# Side-chain changes in a minibinder against ribosomal protein uL6

The target was large ribosomal subunit protein uL6 from *Thermobifida fusca*, with the sequence: MSRIGRQPISVPKGVEVTIDGKDVKVKGPKGELKHTVPPSITVTLEDGQVKVSRADDRPQTRSLHGLTRSLIANLIEGTSKGYTKTLEISGVGYRVQAKGRNLEFSLGYSHPIVVEPPEGITFRVEKPTLLHVEGIDKQKVGQVAADIRSLRKPDPYKAKGIRYQGERIRRKAGKAGK

The starting design was a minibinder of 71 residues: QNPELDRAEREAIQVVQRAMRRRSRGESIDEDRRELRALLRRMRRLRAASDDPGDIQHYAELIQMVEYVLQ

A model of the two together, with the target as the first chain:
């Protein structure tokens, strides 16, 4: 990171950013999101770029500055490209299938588990062992994906459970998480 | 077949699913947490009293799922 919080955020074609005081609204092809900026942080739009500035160099203000820049970047990306978290299922007999808008999981319990998509989230099943959680709100996509993963967390010593795509199950020194 | 384990599993899945739905809607899950804490105590007791390694492992897996929701 060469310059924290000073590098502008590019606004892609098809995304409209509206700034009214501390209220930032981002509208793109996939939807609309809003964020209210803390008092110590200023957001401006110039030449199709968003700049995030801080009022002072206090540690709390620097933390809010970095967080605000990241959140606004996430709003822009979410409303333009959207966010996807991909989950993989491993284990004999473990699988997922679409059930209308819902997911139905077979995870070794005596009954299947049905998960309903919350507002703004879409599920897509590519294979019985591969599913996608899609939406424009990065935090919501991440939370829903984490909730699904928790239904059967991967065991570092066993090759079964629900994991994020590309998640490495590292060898643990000592005992598995207790 | 262990009827107590089957009942605990159905209850855990039902409450976890309800809590996840409520939480994603921004609703309070305090009631769900209270139910899960009671279920957690019961499952821990049943696990400790069990002689069946399969049941012990199954309770441990349910306990892990419930503990995630409670954190």
């Amino acid at each position: 990171m060469s310059r924290i919080g000073r590098q502008p955020i590019s606004v892609p074609k098809g995304v409209e950013v509206t700034i009214d005081g501390k209220d930032v609204k981002v509208k793109g092809p996939k939807g609309e999101l809003k964020h209210t900026v803390p008092p110590s942080i200023t957001v401006t739009l110039e030449d199709g770029q968003v700049k995030v500035s801080r009022a002072d160099d206090r540690p709390q203000t620097r933390s809010l500055h970095g967080l605000t820049r990241s959140l606004i970047a996430n709003l822009i990306e979410g409303t333009s490209k959207g966010y996807t978290k991909t989950l993989e299922i491993s284990g004999v007999g473990y699988r997922v299938q679409a059930k209308g808008r819902n997911l139905e999981f077979s995870l070794g319990y005596s009954h299947p588990i049905v998960v309903e998509p919350p507002e703004g989230i879409t599920f897509r099943v590519e294979k019985p062992t591969l599913l996608h959680v899609e939406g424009i709100d990065k935090q919501k996509v991440g939370q829903v994906a984490a909730d699904i993963r928790s239904l059967r967390k991967p065991d570092p010593y066993k090759a079964k459970g629900i994991r994020y795509q590309g998640e490495r199950i590292r060898r643990k020194a000592g005992k598995a998480g207790k | 077949q262990n009827p107590e384990l089957d009942r605990a599993e159905r209850e855990a899945i039902q409450v976890v699913q309800r809590a996840m739905r409520r939480r994603s809607r921004g609703e309070s899950i305090d009631e769900d947490r209270r139910e899960l804490r009671a279920l957690l105590r019961r499952m821990r007791r049943l696990r400790a009293a069990s002689d069946d390694p399969g049941d012990i492992q199954h309770y441990a897996e349910l306990i892990q799922m419930v503990e995630y929701v409670l954190q």

The site on uL6 comprised a stretch of loop and strand, from Tyr109 to Pro118, and a helix carrying Asp147, Ser150 and Leu151, followed by a loop bearing Arg152 and Lys153. The binder faced it with helices 1 and 3. All structures and outcomes described here are computed predictions, plausible but untested by experiment. Each variant was made from, and compared with, the best design so far, termed the template.

## Helix 1 and the target's Tyr109 loop

Glu9Tyr, in helix 1, was predicted to bind far more weakly than the starting design. The glutamate had rested against target Tyr109 and Ser110, hydrogen bonding to both the backbone and side chain of the serine. The variant could not be placed reliably on the target, so it can only be inferred that a rigid ring failed to reproduce these bonds.

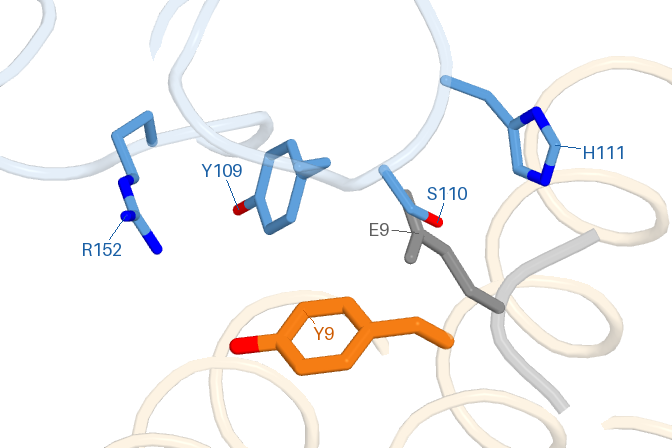
Glu9Tyr, with the old side chain in gray, the new one in orange, and target Tyr109, Ser110, His111 and Arg152 in blue. Throughout, dashed lines are the polar contacts of just the one model drawn; only those that persist from model to model count as bonds in the text.

With Ile13Trp, one turn along the helix, predicted affinity fell steeply. The isoleucine had made nonpolar contacts with target Tyr109 and Ile113, whereas the variant had no well-defined binding position. The indole was probably too large for this space.

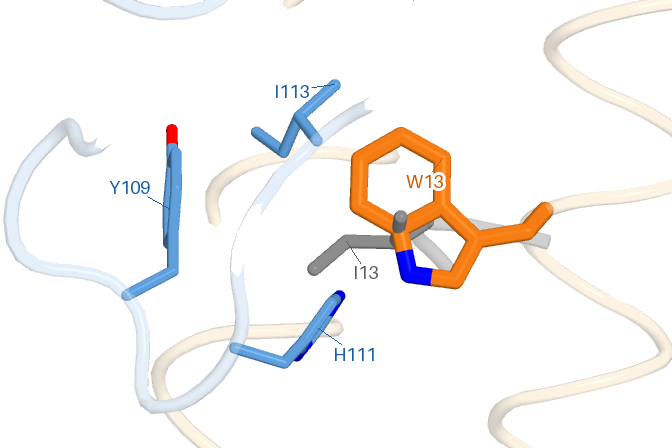
Ile13Trp beside target Tyr109, His111 and Ile113.

Glu9His had a strongly negative predicted effect. No dependable complex emerged to show what replaced the glutamate's bonds to target Ser110. Histidine can form hydrogen bonds, so polarity alone seemed insufficient without the reach or charge of glutamate.

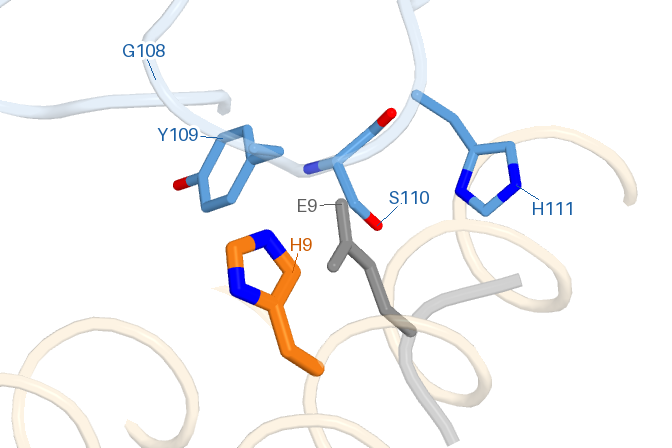
Glu9His near target Tyr109, Ser110 and His111.

## The salt bridges and the region around target Pro118

Arg23Glu and Glu61Arg, introduced together, made the modelled interaction much weaker. Binder Arg23 had formed a salt bridge with target Asp147, and Glu61, in helix 3, another with target Arg152. The variant's placement was uncertain, but both reversals would be expected to bring like charges together. Their separate contributions could not be resolved, and the starting design remained the template.

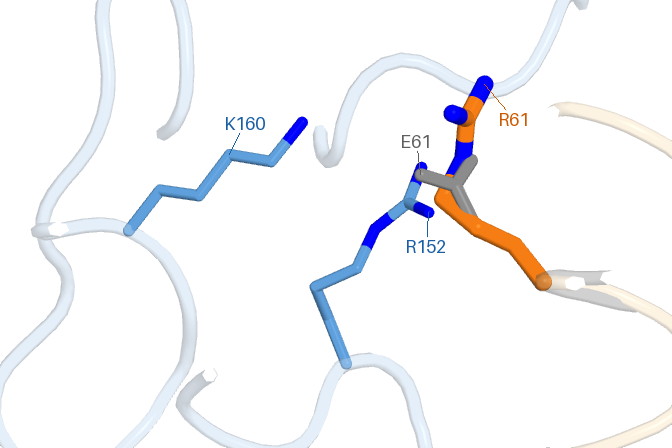
Glu61Arg, with the variant laid onto the earlier design's pose, near target Arg152 and Lys160.

Ser24Gly, in helix 1, was predicted to bind more tightly and became the template. The serine had leaned against target Pro118, while glycine only grazed Pro118 and Glu119. These contacts did not explain the gain, although removing the side chain may have relieved crowding.

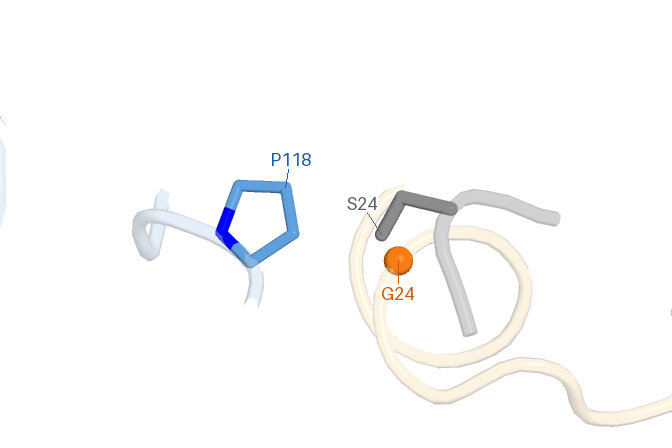
Ser24Gly opposite target Pro118.

Arg23His lowered predicted affinity and was not retained. The salt bridge to target Asp147 disappeared, histidine found no stable partner, and binder Gln17 lost contact with target Ile113. Being shorter and mostly uncharged, histidine was presumably a poor match for the aspartate, a reading consistent with the earlier charge reversal.

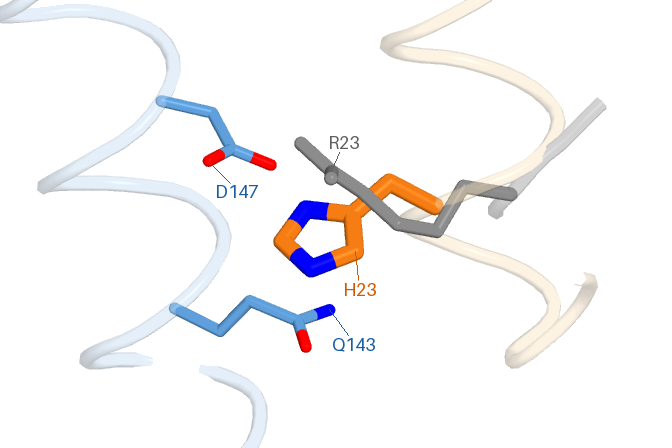
Arg23His with target Gln143 and Asp147.

## Between target Tyr109 and the Asp147 helix

Leu62Tyr, in helix 3, left predicted affinity about the same. Like the leucine, tyrosine lay against target Tyr109, and it added hydrogen bonds to the backbone and side chain of Ser110. Binder Glu9, however, lost its contact with target Tyr109, which may have offset the new bonds. Leu62 was kept.

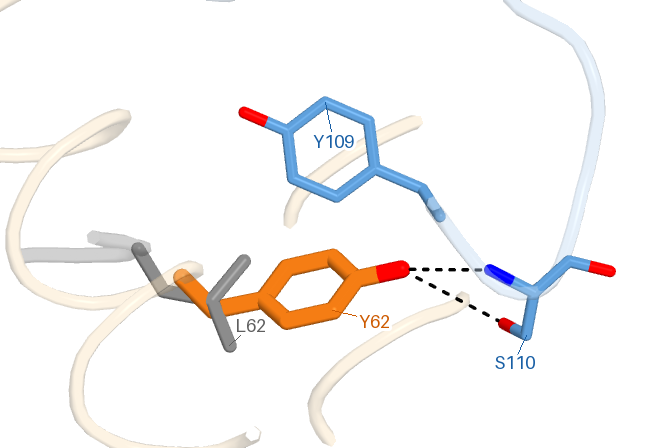
Leu62Tyr next to target Tyr109 and Ser110.

The predicted effect of Met20Gln, in helix 1, was neutral. Methionine had touched target Val115 and Asp147; glutamine stayed against Asp147 and hydrogen bonded to Ser150. Elsewhere, packing was lost between binder Glu9 and target Ser110, and between binder Gln17 and target Ile113. A polar bond had apparently been traded for surface contact, and the template stood.

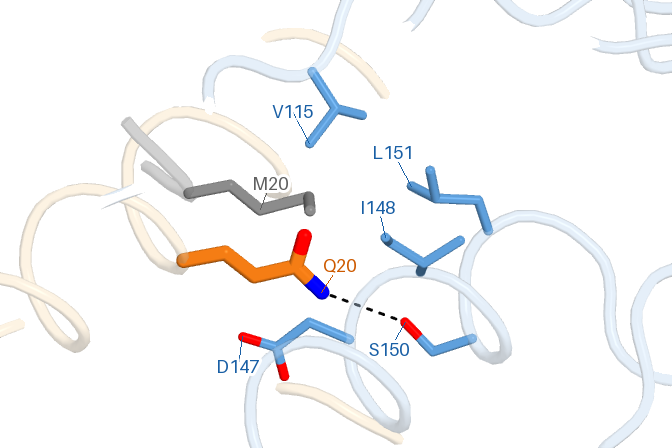
Met20Gln among target Val115, Asp147, Ser150 and Leu151.

Glu61Gly made no appreciable difference to the modelled interaction and was not adopted. The salt bridge with target Arg152 gave way to marginal contact with Tyr109 and Arg152. Meanwhile, binder Glu9 gained a hydrogen bond to target His111, and binder His58 met target Tyr109. Either the bridge contributed little or these additions compensated for it.

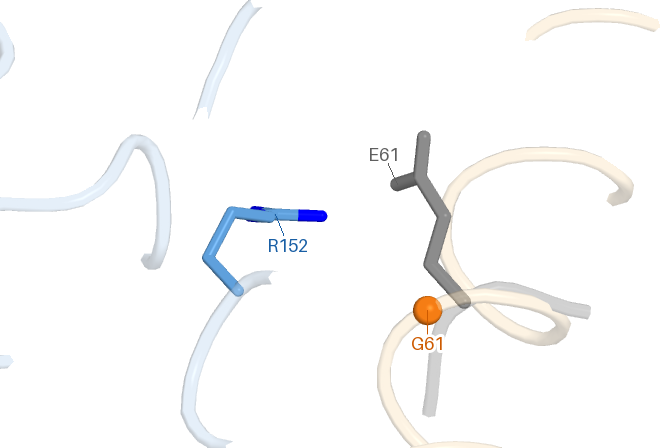
Glu61Gly facing target Arg152.

When Met20Val was combined with Glu61Asp, the modelled interface improved, and both mutations entered the template. Valine remained against target Asp147 but no longer reached Val115. Aspartate preserved the salt bridge to target Arg152 and also nestled against that residue. The shorter side chains may have allowed a closer fit while conserving each position's chemistry, but neither was tested alone, so the credit belonged to the pair.

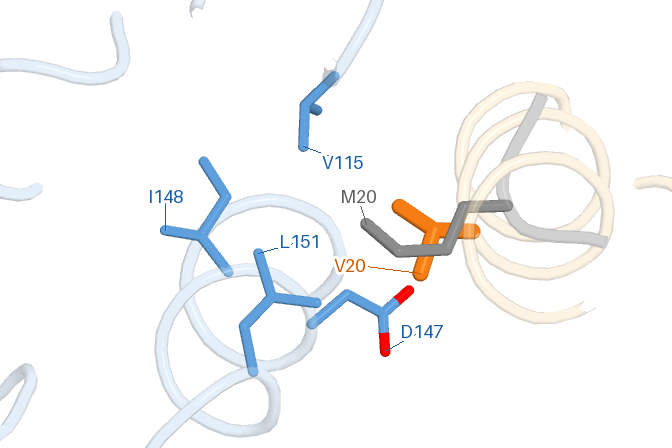
Met20Val with target Val115, Asp147, Ile148 and Leu151.

## The target strand and the end of the target helix

With Ile13Val, the modelled interface deteriorated sharply. In this template, isoleucine contacted target His111 and Ile113, whereas valine reached only Ile113. In helix 3, binder Met65 lost target Tyr109, and binder Tyr68 exchanged target Lys153 for Ala146. Removing a single carbon may therefore have shifted the binder's seating. Together with the tryptophan result, this suggested a narrow size tolerance, and Ile13 stayed.

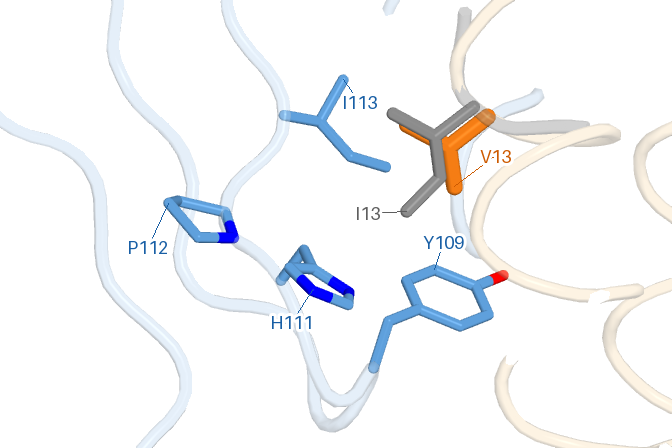
Ile13Val alongside target Tyr109, His111, Pro112 and Ile113.

Predicted affinity rose with Tyr68Asn, in helix 3, and the mutation was carried forward. Asparagine maintained the tyrosine's contacts with target Ser150 and Lys153 and added a hydrogen bond to the Ser150 backbone. Carbonyl groups near the end of a helix often lack partners within it, which may explain why a compact amide suited this spot.

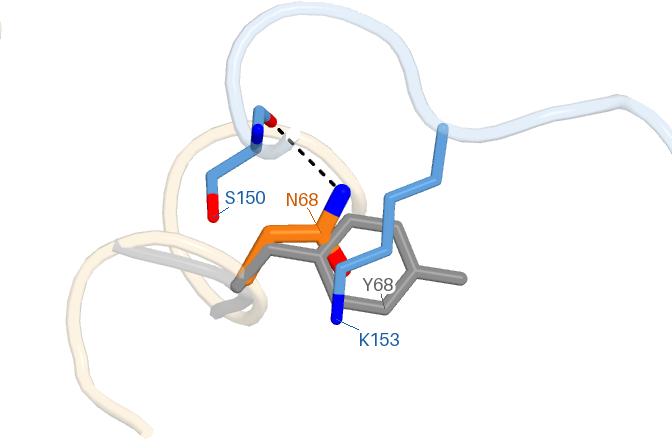
Tyr68Asn beside target Ser150 and Lys153.

## Along the binding face of helix 1

Asp6Tyr was predicted to bind about as tightly as the template, which was left unchanged. Both residues hydrogen bonded to target His111, and tyrosine also lay against it. The extra contact brought no evident benefit, suggesting that either hydrogen-bonding side chain sufficed.

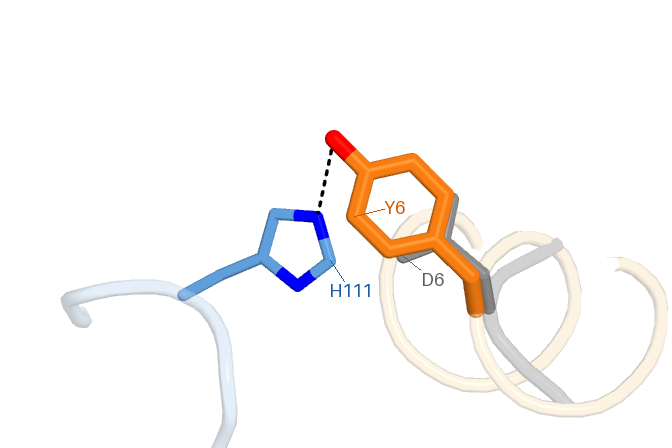
Asp6Tyr near target His111.

Glu9Tyr, now made in the updated template, weakened the modelled interaction and was not kept. Glutamate had contacted target Tyr109, Ser110 and His111, hydrogen bonding to the backbone of the latter two. Tyrosine still touched Tyr109 and Ser110 but made neither bond, and binder Leu62 lost contact with target Tyr109. This supported the inference that a flexible carboxylate fitted the loop's backbone better than a ring did.

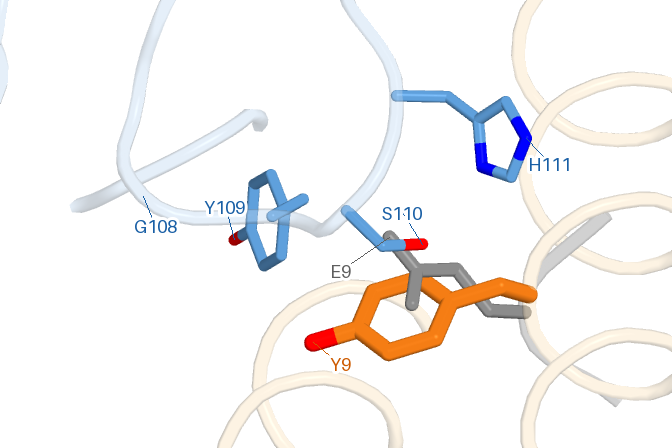
Glu9Tyr with target Gly108, Tyr109, Ser110 and His111.

Val20Ile left predicted affinity essentially unaltered, so valine remained. Isoleucine kept the contact with target Asp147 and extended to Leu151. As with the glutamine substitution, position 20 appeared tolerant of changes in its contacts.

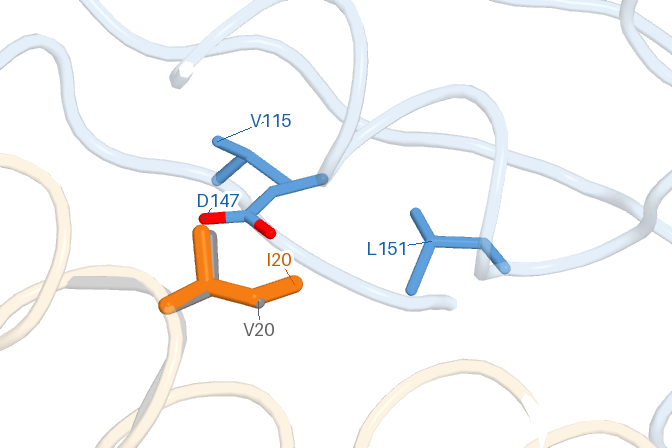
Val20Ile among target Val115, Asp147 and Leu151.

## The resulting interface

The best design carried Met20Val, Ser24Gly, Glu61Asp and Tyr68Asn. Its interface was modelled with confidence, and it was predicted to bind far more tightly than the starting design.

Its sequence was: QNPELDRAEREAIQVVQRAVRRRGRGESIDEDRRELRALLRRMRRLRAASDDPGDIQHYADLIQMVENVLQ

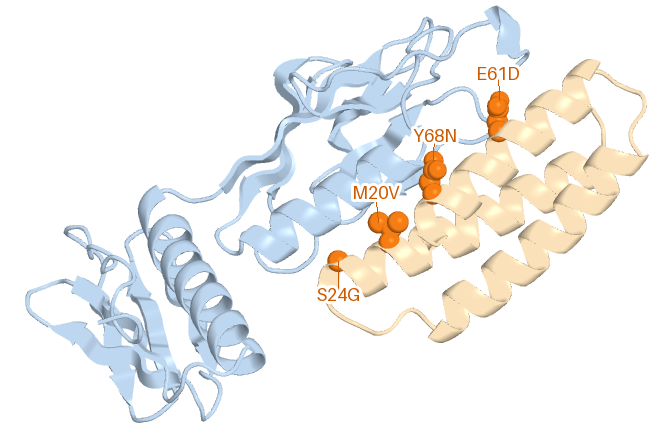
The final complex, with the target in pale blue, the binder in pale orange, and side chains that differ from the start as orange spheres.

Against this site, the predictions favored a binder anchored by three residues of helix 1: a glutamate at 9 to hydrogen bond with the backbone of target Ser110 and His111, an isoleucine at 13 to fit against target His111 and Ile113, and an arginine at 23 to pair with target Asp147. Glycine was preferred to serine at 24. On helix 3, they favored a small amide at 68 for the backbone of target Ser150, while nonpolar Leu62 and Met65 covered target Tyr109, with Met65 also reaching Leu151. Aspartate at 61, opposite target Arg152, was favored jointly with valine at 20.

The predictions argued against aromatic rings at binder position 9, a larger or smaller side chain at 13, loss of the positive charge at 23, and reversal of both salt-bridging charges. Positions 6, 20 and 62 tolerated the single substitutions tried, but new contacts there did not raise predicted affinity.